# Mutating a minibinder against an Omnitrophica RES family NAD+ phosphorylase

The target is a RES family NAD+ phosphorylase from an Omnitrophica bacterium.

Target sequence: MASTVETELTVFRIGAARYITDIRGTGAKLTGGRWNDKGRTVVYTSQSIALACLEVLVHYGQRALSSKFRKLSVTLPKGASLKEVRVNSLSKGWSAFPESRECREIGNAWLDLGRYCVLKVPSVVVPEEHNYLLNPDHPEFKRARFGKLKKMSFDPRLYQK

Starting binder sequence: QRARIRILYEPAKEEIAGMEEQLEILRRDRNGNDNIDEIIPQLEEALAEIREDLERLARRMRR

In silico complex, binder last:
Amino acid sequence: MASTVETELTVFRIGAARYITDIRGTGAKLTGGRWNDKGRTVVYTSQSIALACLEVLVHYGQRALSSKFRKLSVTLPKGASLKEVRVNSLSKGWSAFPESRECREIGNAWLDLGRYCVLKVPSVVVPEEHNYLLNPDHPEFKRARFGKLKKMSFDPRLYQK
Amino acid sequence: QRARIRILYEPAKEEIAGMEEQLEILRRDRNGNDNIDEIIPQLEEALAEIREDLERLARRMRR
């Protein structure tokens, strides 16, 4: 449940450059998300570029295919504090739409406690895989490093109708 | 052909404006993270690329 990162943790964002470079988590603050109420700053990332790609495609649909999206990696050093939410600790309806209050309450509690820099959560898109929520107000986030802001290229077969 | 170019033009203008705003935010407030120096020049480079694309589109629309 609680742990630390045993090696560096590298996680990924895909989206418009202006949004994925938002290290203050203001996008999540404005809209809320599955794991945070409006008013709470969170940086959402995925365990892999492939998962980030799927998350973007699910969220934006075909708009993602015509957008000038980029990829950004975020790296936290060894020893960063992490709390894991395991799928078997969630109610069976946790992945339902509309989004469950349970997930928002868990994320809000994680932010209120302020102890862990990272909340590792199951992905609704691929439940065996994880998204990593980063608390931008946590002291350990101040040591985060950022990779190159690379162009995202979608396979042209995704454009076919 | 001009209609297709105009469809690309307006979103690029909006992206430029959004990136300019994000650069100002990052320059004003690094959230205590000095490693933001790794992002700012890359966002500047990305902005320059989109501005160049927009200028190219504008020239094609005028011709």

All structures and effects described here are predicted by computation, and none has been measured in the laboratory.

## Q22D/L26K/N33S

With Q22D/L26K/N33S, the binder is predicted to fall far short of the starting design, which is the initial baseline. In that design, binder Q22 on helix 1 lies against target R18 and T21, and L26 grazes T21 and I23. The binder's loop residue N33 hydrogen-bonds to the target backbone at F141, K142 and A144. The mutant cannot be placed reliably on the target. Aspartate and serine may be too short to keep these contacts, but their effects cannot be separated.

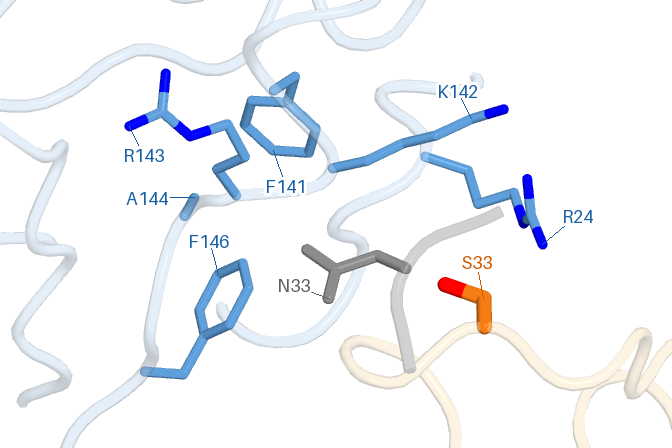
Binder mutation N33S near target F141, K142 and A144, with the old side chain in gray, the new one in orange and target residues in blue. Only one of the repeated predictions is pictured each time, with dashes for its possible hydrogen bonds; the text follows the consensus of the predictions, so the two can differ.

## Q22E/L26I/D29T

Mutant Q22E/L26I/D29T shows a large loss in predicted affinity and has no dependable binding mode. D29T removes the binder's salt bridge to target R24. Q22E, like Q22D, puts an acid near the target's own D22, so repulsion is a possible contributor.

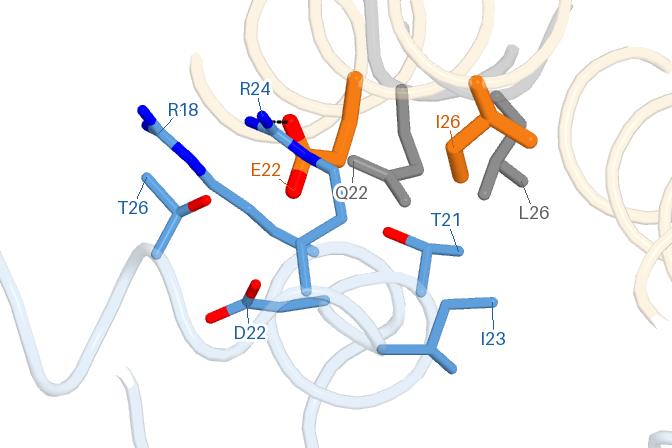
Binder mutations Q22E/L26I beside target R18, T21, D22 and I23.

## N31L/E38P/A46P/E49Q

Introducing N31L/E38P/A46P/E49Q is expected to lower binding sharply, and the complex becomes uncertain. In the baseline, binder N31 hydrogen-bonds to target R24 and P136, E38 pairs with R145, A46 rests against R70, and E49 pairs with R70 and K151. Besides stripping out polar partners, the mutations put two prolines into helix 2. Proline has no backbone NH to donate and may distort that helix.

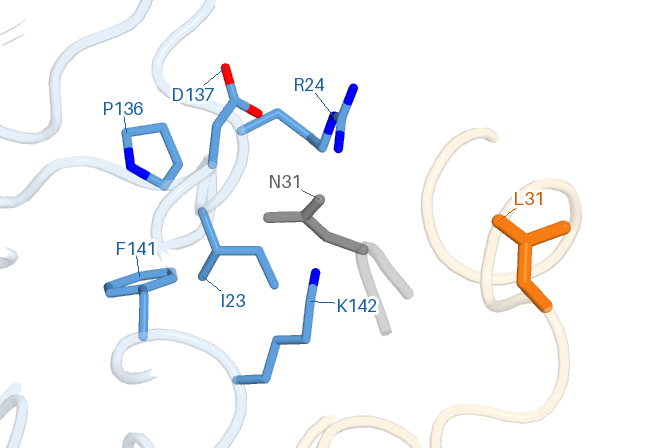
Binder mutation N31L, superposed on the earlier design's pose, near target R24 and P136.

## Q22R/L26Y/E38Q

Carrying Q22R/L26Y/E38Q, the binder is predicted to outperform the baseline. Binder R22 hydrogen-bonds to the backbone of target R18 and lies against D22, whose charge it complements. Where leucine made only glancing contact, the hydroxyl-bearing Y26 bonds to the target backbone at T21 and I23. Binder Q38 gives up the salt bridge to R145 but keeps the bond to the F146 backbone, adds one to A144 and leans on F146.

Elsewhere, binder E15 gains contacts with target A16 and A17, while N31 and N33 lose some of theirs. Better pairing with exposed target backbone plausibly explains the gain, although no single mutation can be credited. All three are carried into the new baseline.

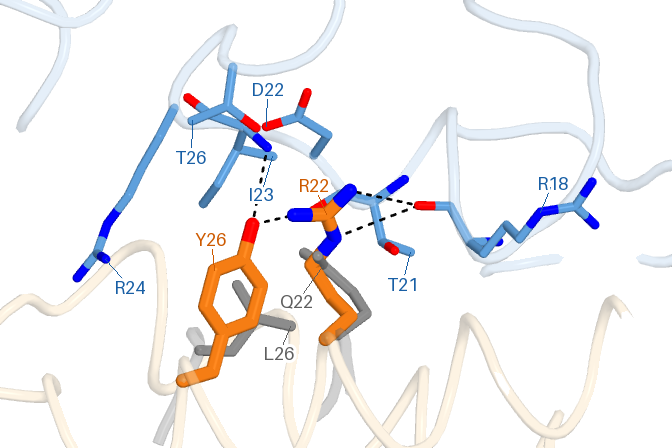
Binder mutations Q22R/L26Y with target R18, T21, D22 and I23.

## M19Y/D29R/N35V/L43Q

For mutant M19Y/D29R/N35V/L43Q, the calculation gives a large drop in affinity and no trustworthy placement. D29R turns the binder's partner for target R24 into a like charge, and valine cannot reproduce the side-chain hydrogen bonding of N35, which binds the target's F141 backbone. Binder M19, against target A17 and R18, becomes bulkier, while L43, against T21, becomes polar. Any of these could be responsible.

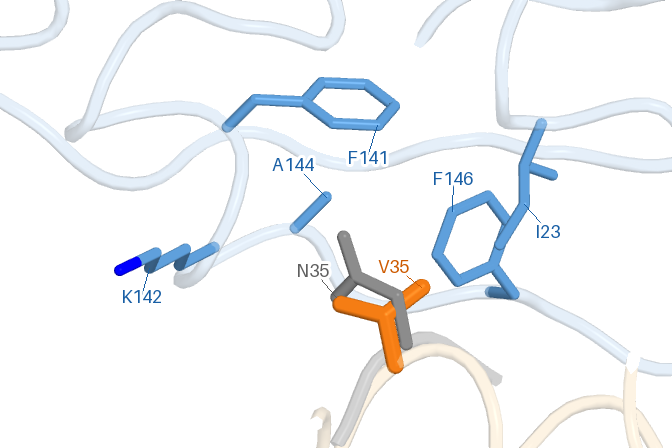
Binder mutation N35V, overlaid on the earlier design's pose, near target F141 and F146.

## E14D/Q42E/A46V

Introducing E14D/Q42E/A46V should greatly weaken binding, according to the prediction. Yet binder E42 keeps the bond to the target's L149 backbone and adds a salt bridge to K148, and V46 reaches L149 as well as R70. Against this, position 14 loses its faint touch on target R18, and binder E15 no longer rests on A16 and A17. These contacts hardly explain so large a decline.

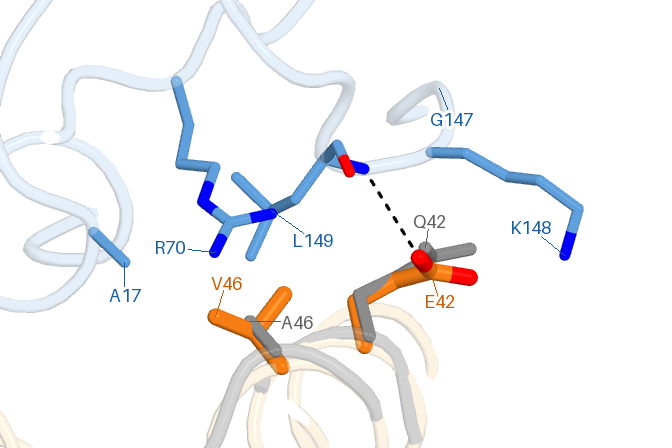
Binder mutations Q42E/A46V near target R70, K148 and L149.

## E14P/Q38M/E49V

The E14P/Q38M/E49V binder is computed to do far worse than the baseline, with no settled position on the target. Methionine lacks the amide with which binder Q38 can bond to the A144 and F146 backbone, and valine cannot replace the E49 salt bridge to target R70. The proline may also disturb helix 1.

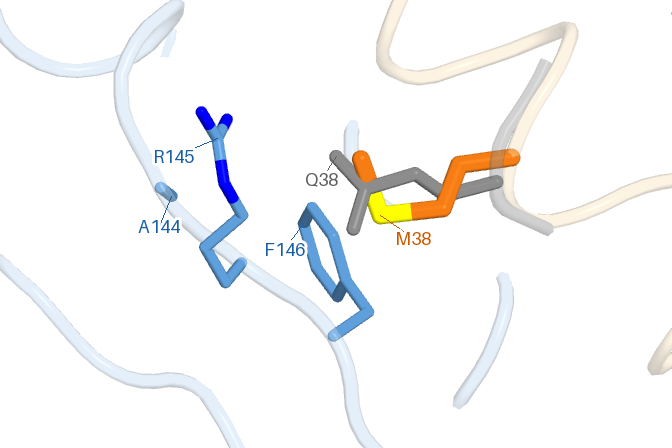
Binder mutation Q38M beside target A144, R145 and F146.

## E14V/I25K/N35L

Mutant E14V/I25K/N35L registers a loss in predicted affinity. Binder L35 nestles among target I23, F141, K142, A144 and F146 but forfeits the hydrogen bond to F141. V14 still only brushes target R18, K25 loses isoleucine's slight contact with R24, and the binder's D29 salt bridge to R24 disappears. The extra nonpolar contact apparently does not offset the lost polar ones.

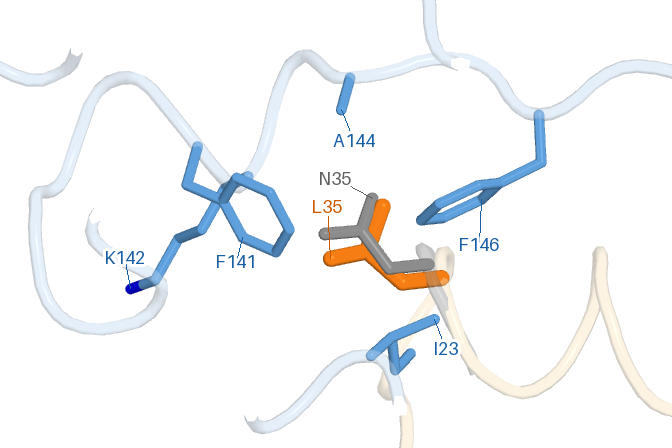
Binder mutation N35L among target I23, F141, K142, A144 and F146.

## E14M/E15D/Y26D/Q42E

Introducing E14M/E15D/Y26D/Q42E is predicted to reduce binding severely. Binder E15 spreads across target A16 to R18 and bonds to the backbone there, whereas the shorter D15 keeps only the R18 salt bridge. D26 trades tyrosine's backbone bonds for a salt bridge to target R24, E42 again pairs with K148, and M14 finds no partner. Binder L43 and A46 also lose contact with T21 and R70. New charge pairs seem a poor substitute for backbone bonds and close packing.

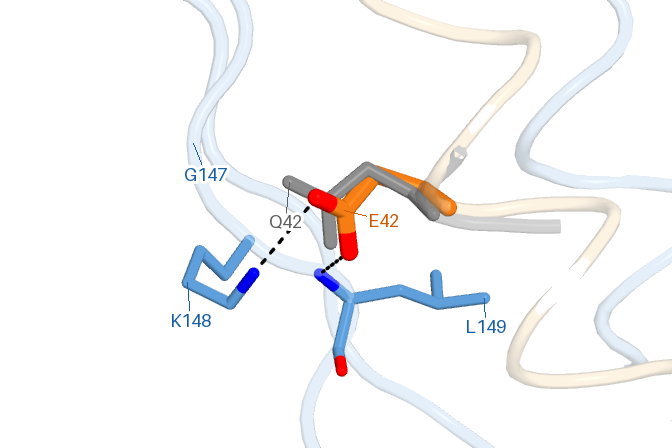
Binder mutation Q42E alongside target G147, K148 and L149.

## E14S/D29Q/N35Q/E49Y

With E14S/D29Q/N35Q/E49Y, the binder is expected to underperform the baseline. Binder Q35 bonds to the target backbone at F141, K142 and A144, but nearby Q38 loses its A144 bond and its packing against F146, so the two amides may compete. The salt bridges to target R24 and R70 are both gone, with Y49 turning to K151 instead. Binder S14 makes no lasting contact.

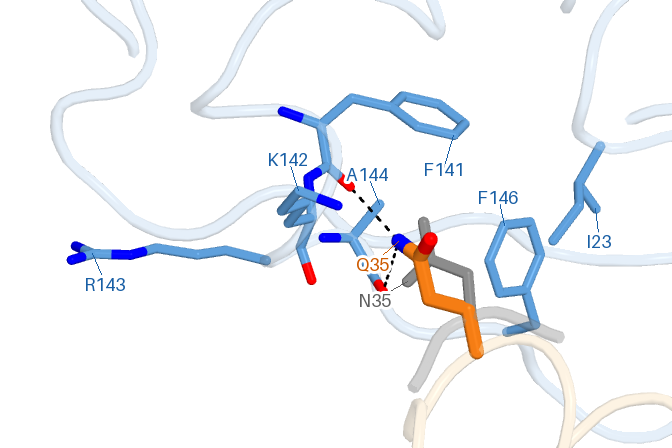
Binder mutation N35Q near target F141, K142, A144 and F146.

## R22Y/Q38L/I39T/I50L

Mutant R22Y/Q38L/I39T/I50L suffers a steep fall in computed affinity, and its docking is unreliable. Binder I39 ordinarily sits among target T21, I23 and F146, a largely nonpolar patch that the smaller, polar threonine probably fills less well. The backbone-bonding side chains R22 and Q38 are replaced at the same time, while I50L alters only a marginal contact with target R70.

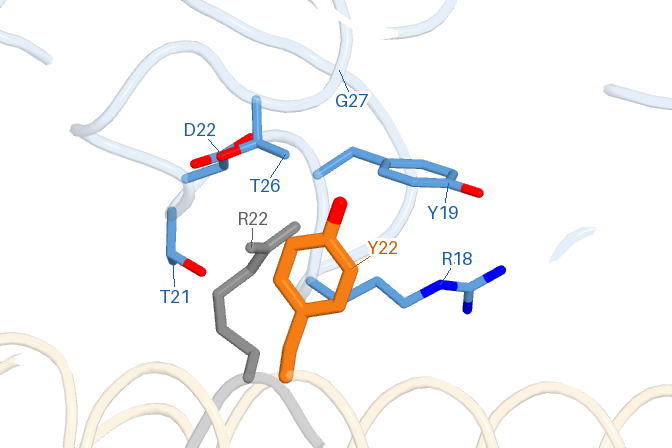
Binder mutation R22Y near target R18, T21 and D22.

## Q38G/E49Y/D53E

Introducing Q38G/E49Y/D53E is modelled as cutting binding heavily. Binder G38 loses both bonds to the target backbone and only skims F146, and glycine may also loosen the helix. Neither Y49 nor E53 holds a steady contact, so the salt bridges from these positions to target R70 and K68 vanish. Binder E15 loses its contacts with A16 and A17 and pairs with R70, suggesting a shifted interface.

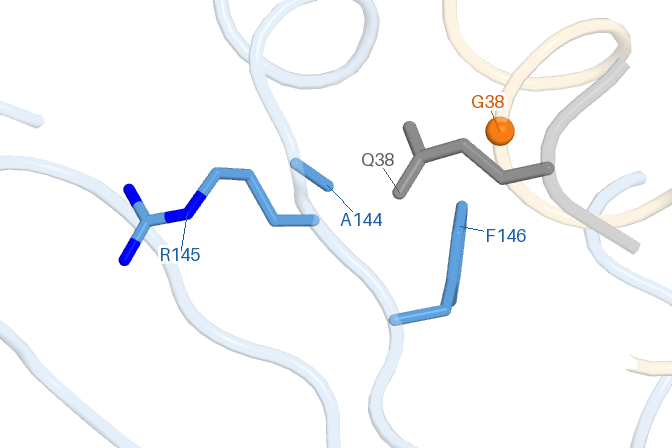
Binder mutation Q38G next to target A144, R145 and F146.

## R22Q/A46V/I50D

The R22Q/A46V/I50D binder is predicted to perform about like the baseline, which is retained. Binder Q22 preserves the bond to the target's R18 backbone and adds one to T21. V46 extends to L149, and D50 forms salt bridges with K68 and R70, while binder E15 loses its hold on A16 and A17. Gains and losses may cancel. At least in this combination, arginine at 22 is dispensable and valine at 46 is tolerated.

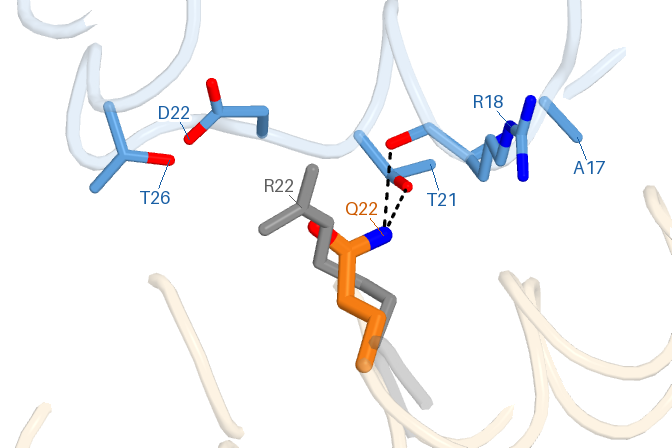
Binder mutation R22Q with target R18, T21 and D22.

## R22M/N35P/I39L/A46V

Mutant R22M/N35P/I39L/A46V comes out with lower predicted affinity. Binder M22 still lies against target R18 and D22, and P35 touches I23, K142 and F146, but neither keeps its predecessor's hydrogen bond to the target backbone. L39 retains isoleucine's partners, and V46 again reaches target L149. With that packing preserved, the missing hydrogen bonds are a plausible cause.

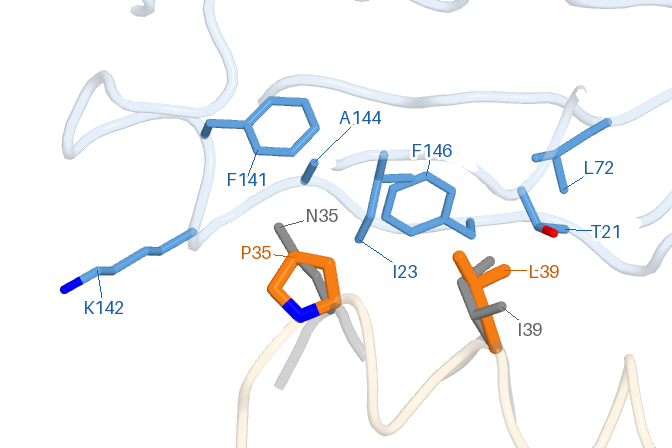
Binder mutations N35P/I39L near target T21, I23, K142 and F146.

## L8I/R22E/A46L/E49M

Introducing L8I/R22E/A46L/E49M is expected to impair binding greatly. Binder E22 hydrogen-bonds to target T21 and the D22 backbone but brings its negative charge close to that of D22, consistent with the repulsion suggested earlier. M49 exchanges the salt bridge with target R70 for a faint touch, and I8 loses a slight contact with S66. The larger L46 reaches target A17, while binder E15 loses its contacts there.

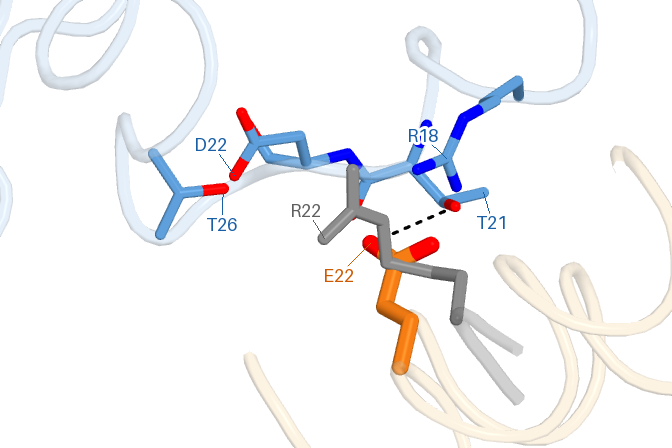
Binder mutation R22E beside target R18, T21 and D22.

## R22L/Q38E/L43K/E45M

With R22L/Q38E/L43K/E45M, the binder is computed to trail the baseline by a wide margin, and no credible complex emerges. Leucine cannot hydrogen-bond to target R18 as binder R22 does, L43K places a charge at the packed contact with T21, and E45M removes a salt bridge to K148. Q38E restores the starting residue, which was compatible with a modelled complex, so it is unlikely to be the whole explanation.

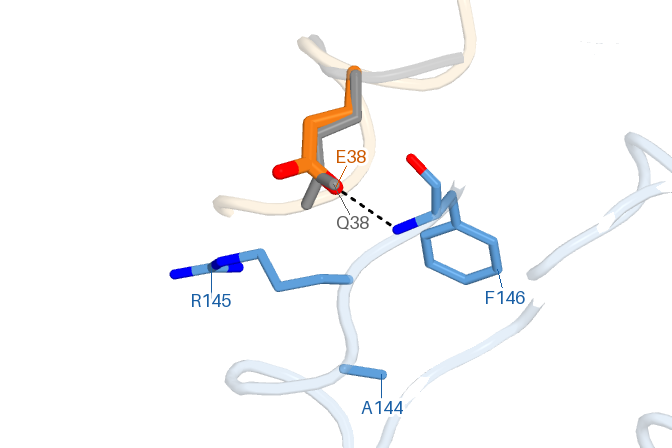
Binder mutation Q38E near target A144, R145 and F146.

## M19E/N35M/E45Q/E49Q

Mutant M19E/N35M/E45Q/E49Q shows a major decline in predicted affinity and cannot be positioned with certainty. M19E puts a charge where the binder meets target A17 and R18, and N35M removes the amide at the F141 backbone. Neutralizing binder E45 and E49 also removes the salt bridges to target K148 and R70, probably weakening the attraction of helix 2 to this basic surface.

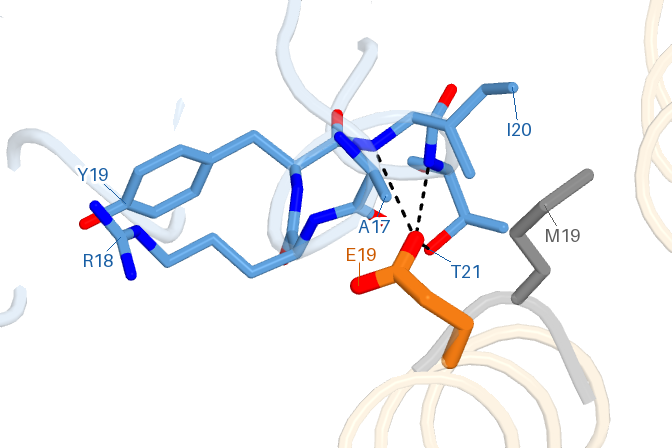
Binder mutation M19E near target A17, R18 and T21.

## E24A/D34N/Q42R/D53E

Introducing E24A/D34N/Q42R/D53E is predicted to raise binding. Binder Q42 bonded to the target's L149 backbone, whereas R42 stretches along G147, K148 and L149 and bonds to the backbone of F146 and G147. Arginine's length and hydrogen-bond donors seem to suit this strip despite the neighboring lysine. Binder E53 keeps the salt bridge to K68, N34 just reaches K142, and position 24 stays out of contact.

Binder E15 and M19 gain contacts with target K68 and R70, respectively, and the D29 salt bridge to R24 is lost. Q42R makes the most visible difference, although it is not isolated. All four mutations enter the baseline.

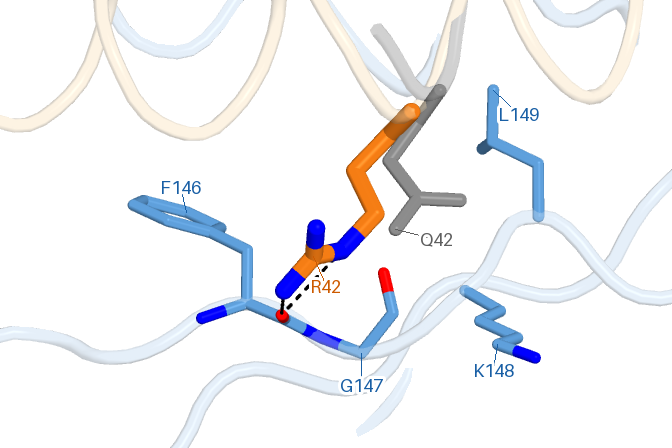
Binder mutation Q42R along target F146, G147, K148 and L149.

## N35F/I36M/Q38E

The N35F/I36M/Q38E binder is predicted to do much worse than the new baseline, and its placement is unresolved. Phenylalanine may crowd the space that binder N35 occupies between target I23 and F146, and it cannot make the amide's bond to F141. E38 likewise cannot donate a side-chain hydrogen bond to backbone carbonyls, while I36M alters the packing against target R24.

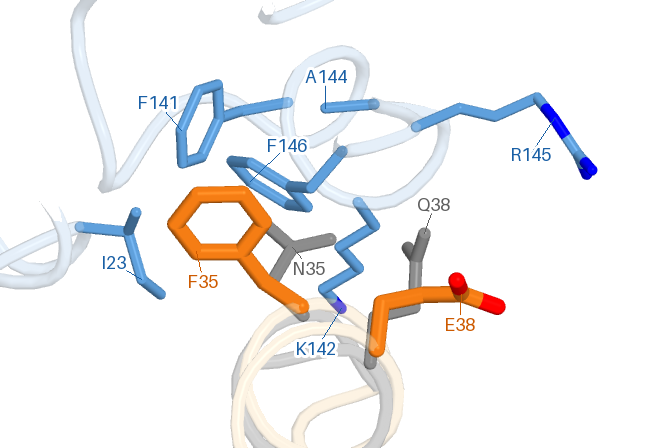
Binder mutations N35F/Q38E, placed on the earlier design's pose, near target I23, F141, A144 and F146.

## The final design and the target's preferences

The best design overall combines Q22R/L26Y/E38Q with E24A/D34N/Q42R/D53E. It is predicted to bind far better than the starting design, and its interface is modelled with confidence.

Final binder sequence: QRARIRILYEPAKEEIAGMEERLAIYRRDRNGNNNIDQIIPRLEEALAEIREELERLARRMRR

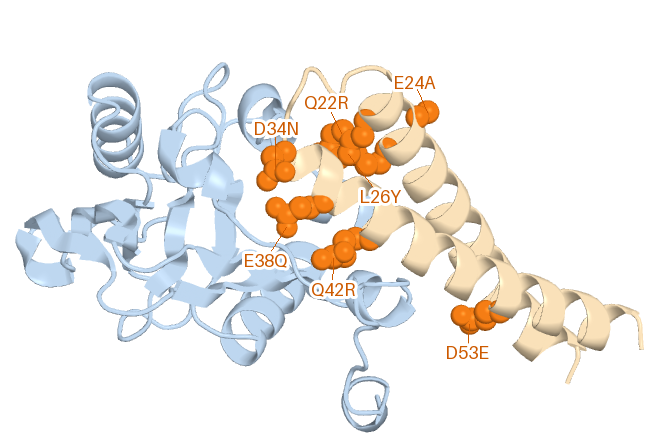
The final complex, with the target in pale blue, the binder in pale orange and side chains that differ from the start as orange spheres.

Because every mutant carries several mutations, the preferences at individual positions are inferences. The predictions chiefly favor side chains that hydrogen-bond to exposed target backbone. On binder helix 1, these are glutamate at 15 for target A17, arginine or glutamine at 22 for R18, and tyrosine at 26 for T21 and I23. On helix 2, asparagine at 35, glutamine at 38 and arginine at 42 follow the target from F141 to G147.

They also favor nonpolar residues at binder positions 19, 36, 39, 43 and 46, with I39 against target T21, I23 and F146. Acids at 49 and 53 complement target R70 and K68, whereas the salt bridge from binder D29 appears dispensable.

The predictions argue against an acid at binder position 22, nonpolar replacements at 35 or 38, polar or charged substitutes at 19, 39 or 43, loss of the charge at 49, and proline or glycine within the binding helices. An added salt bridge is not enough in itself: both mutants that pair binder E42 with target K148 are predicted to bind far more weakly than their baseline.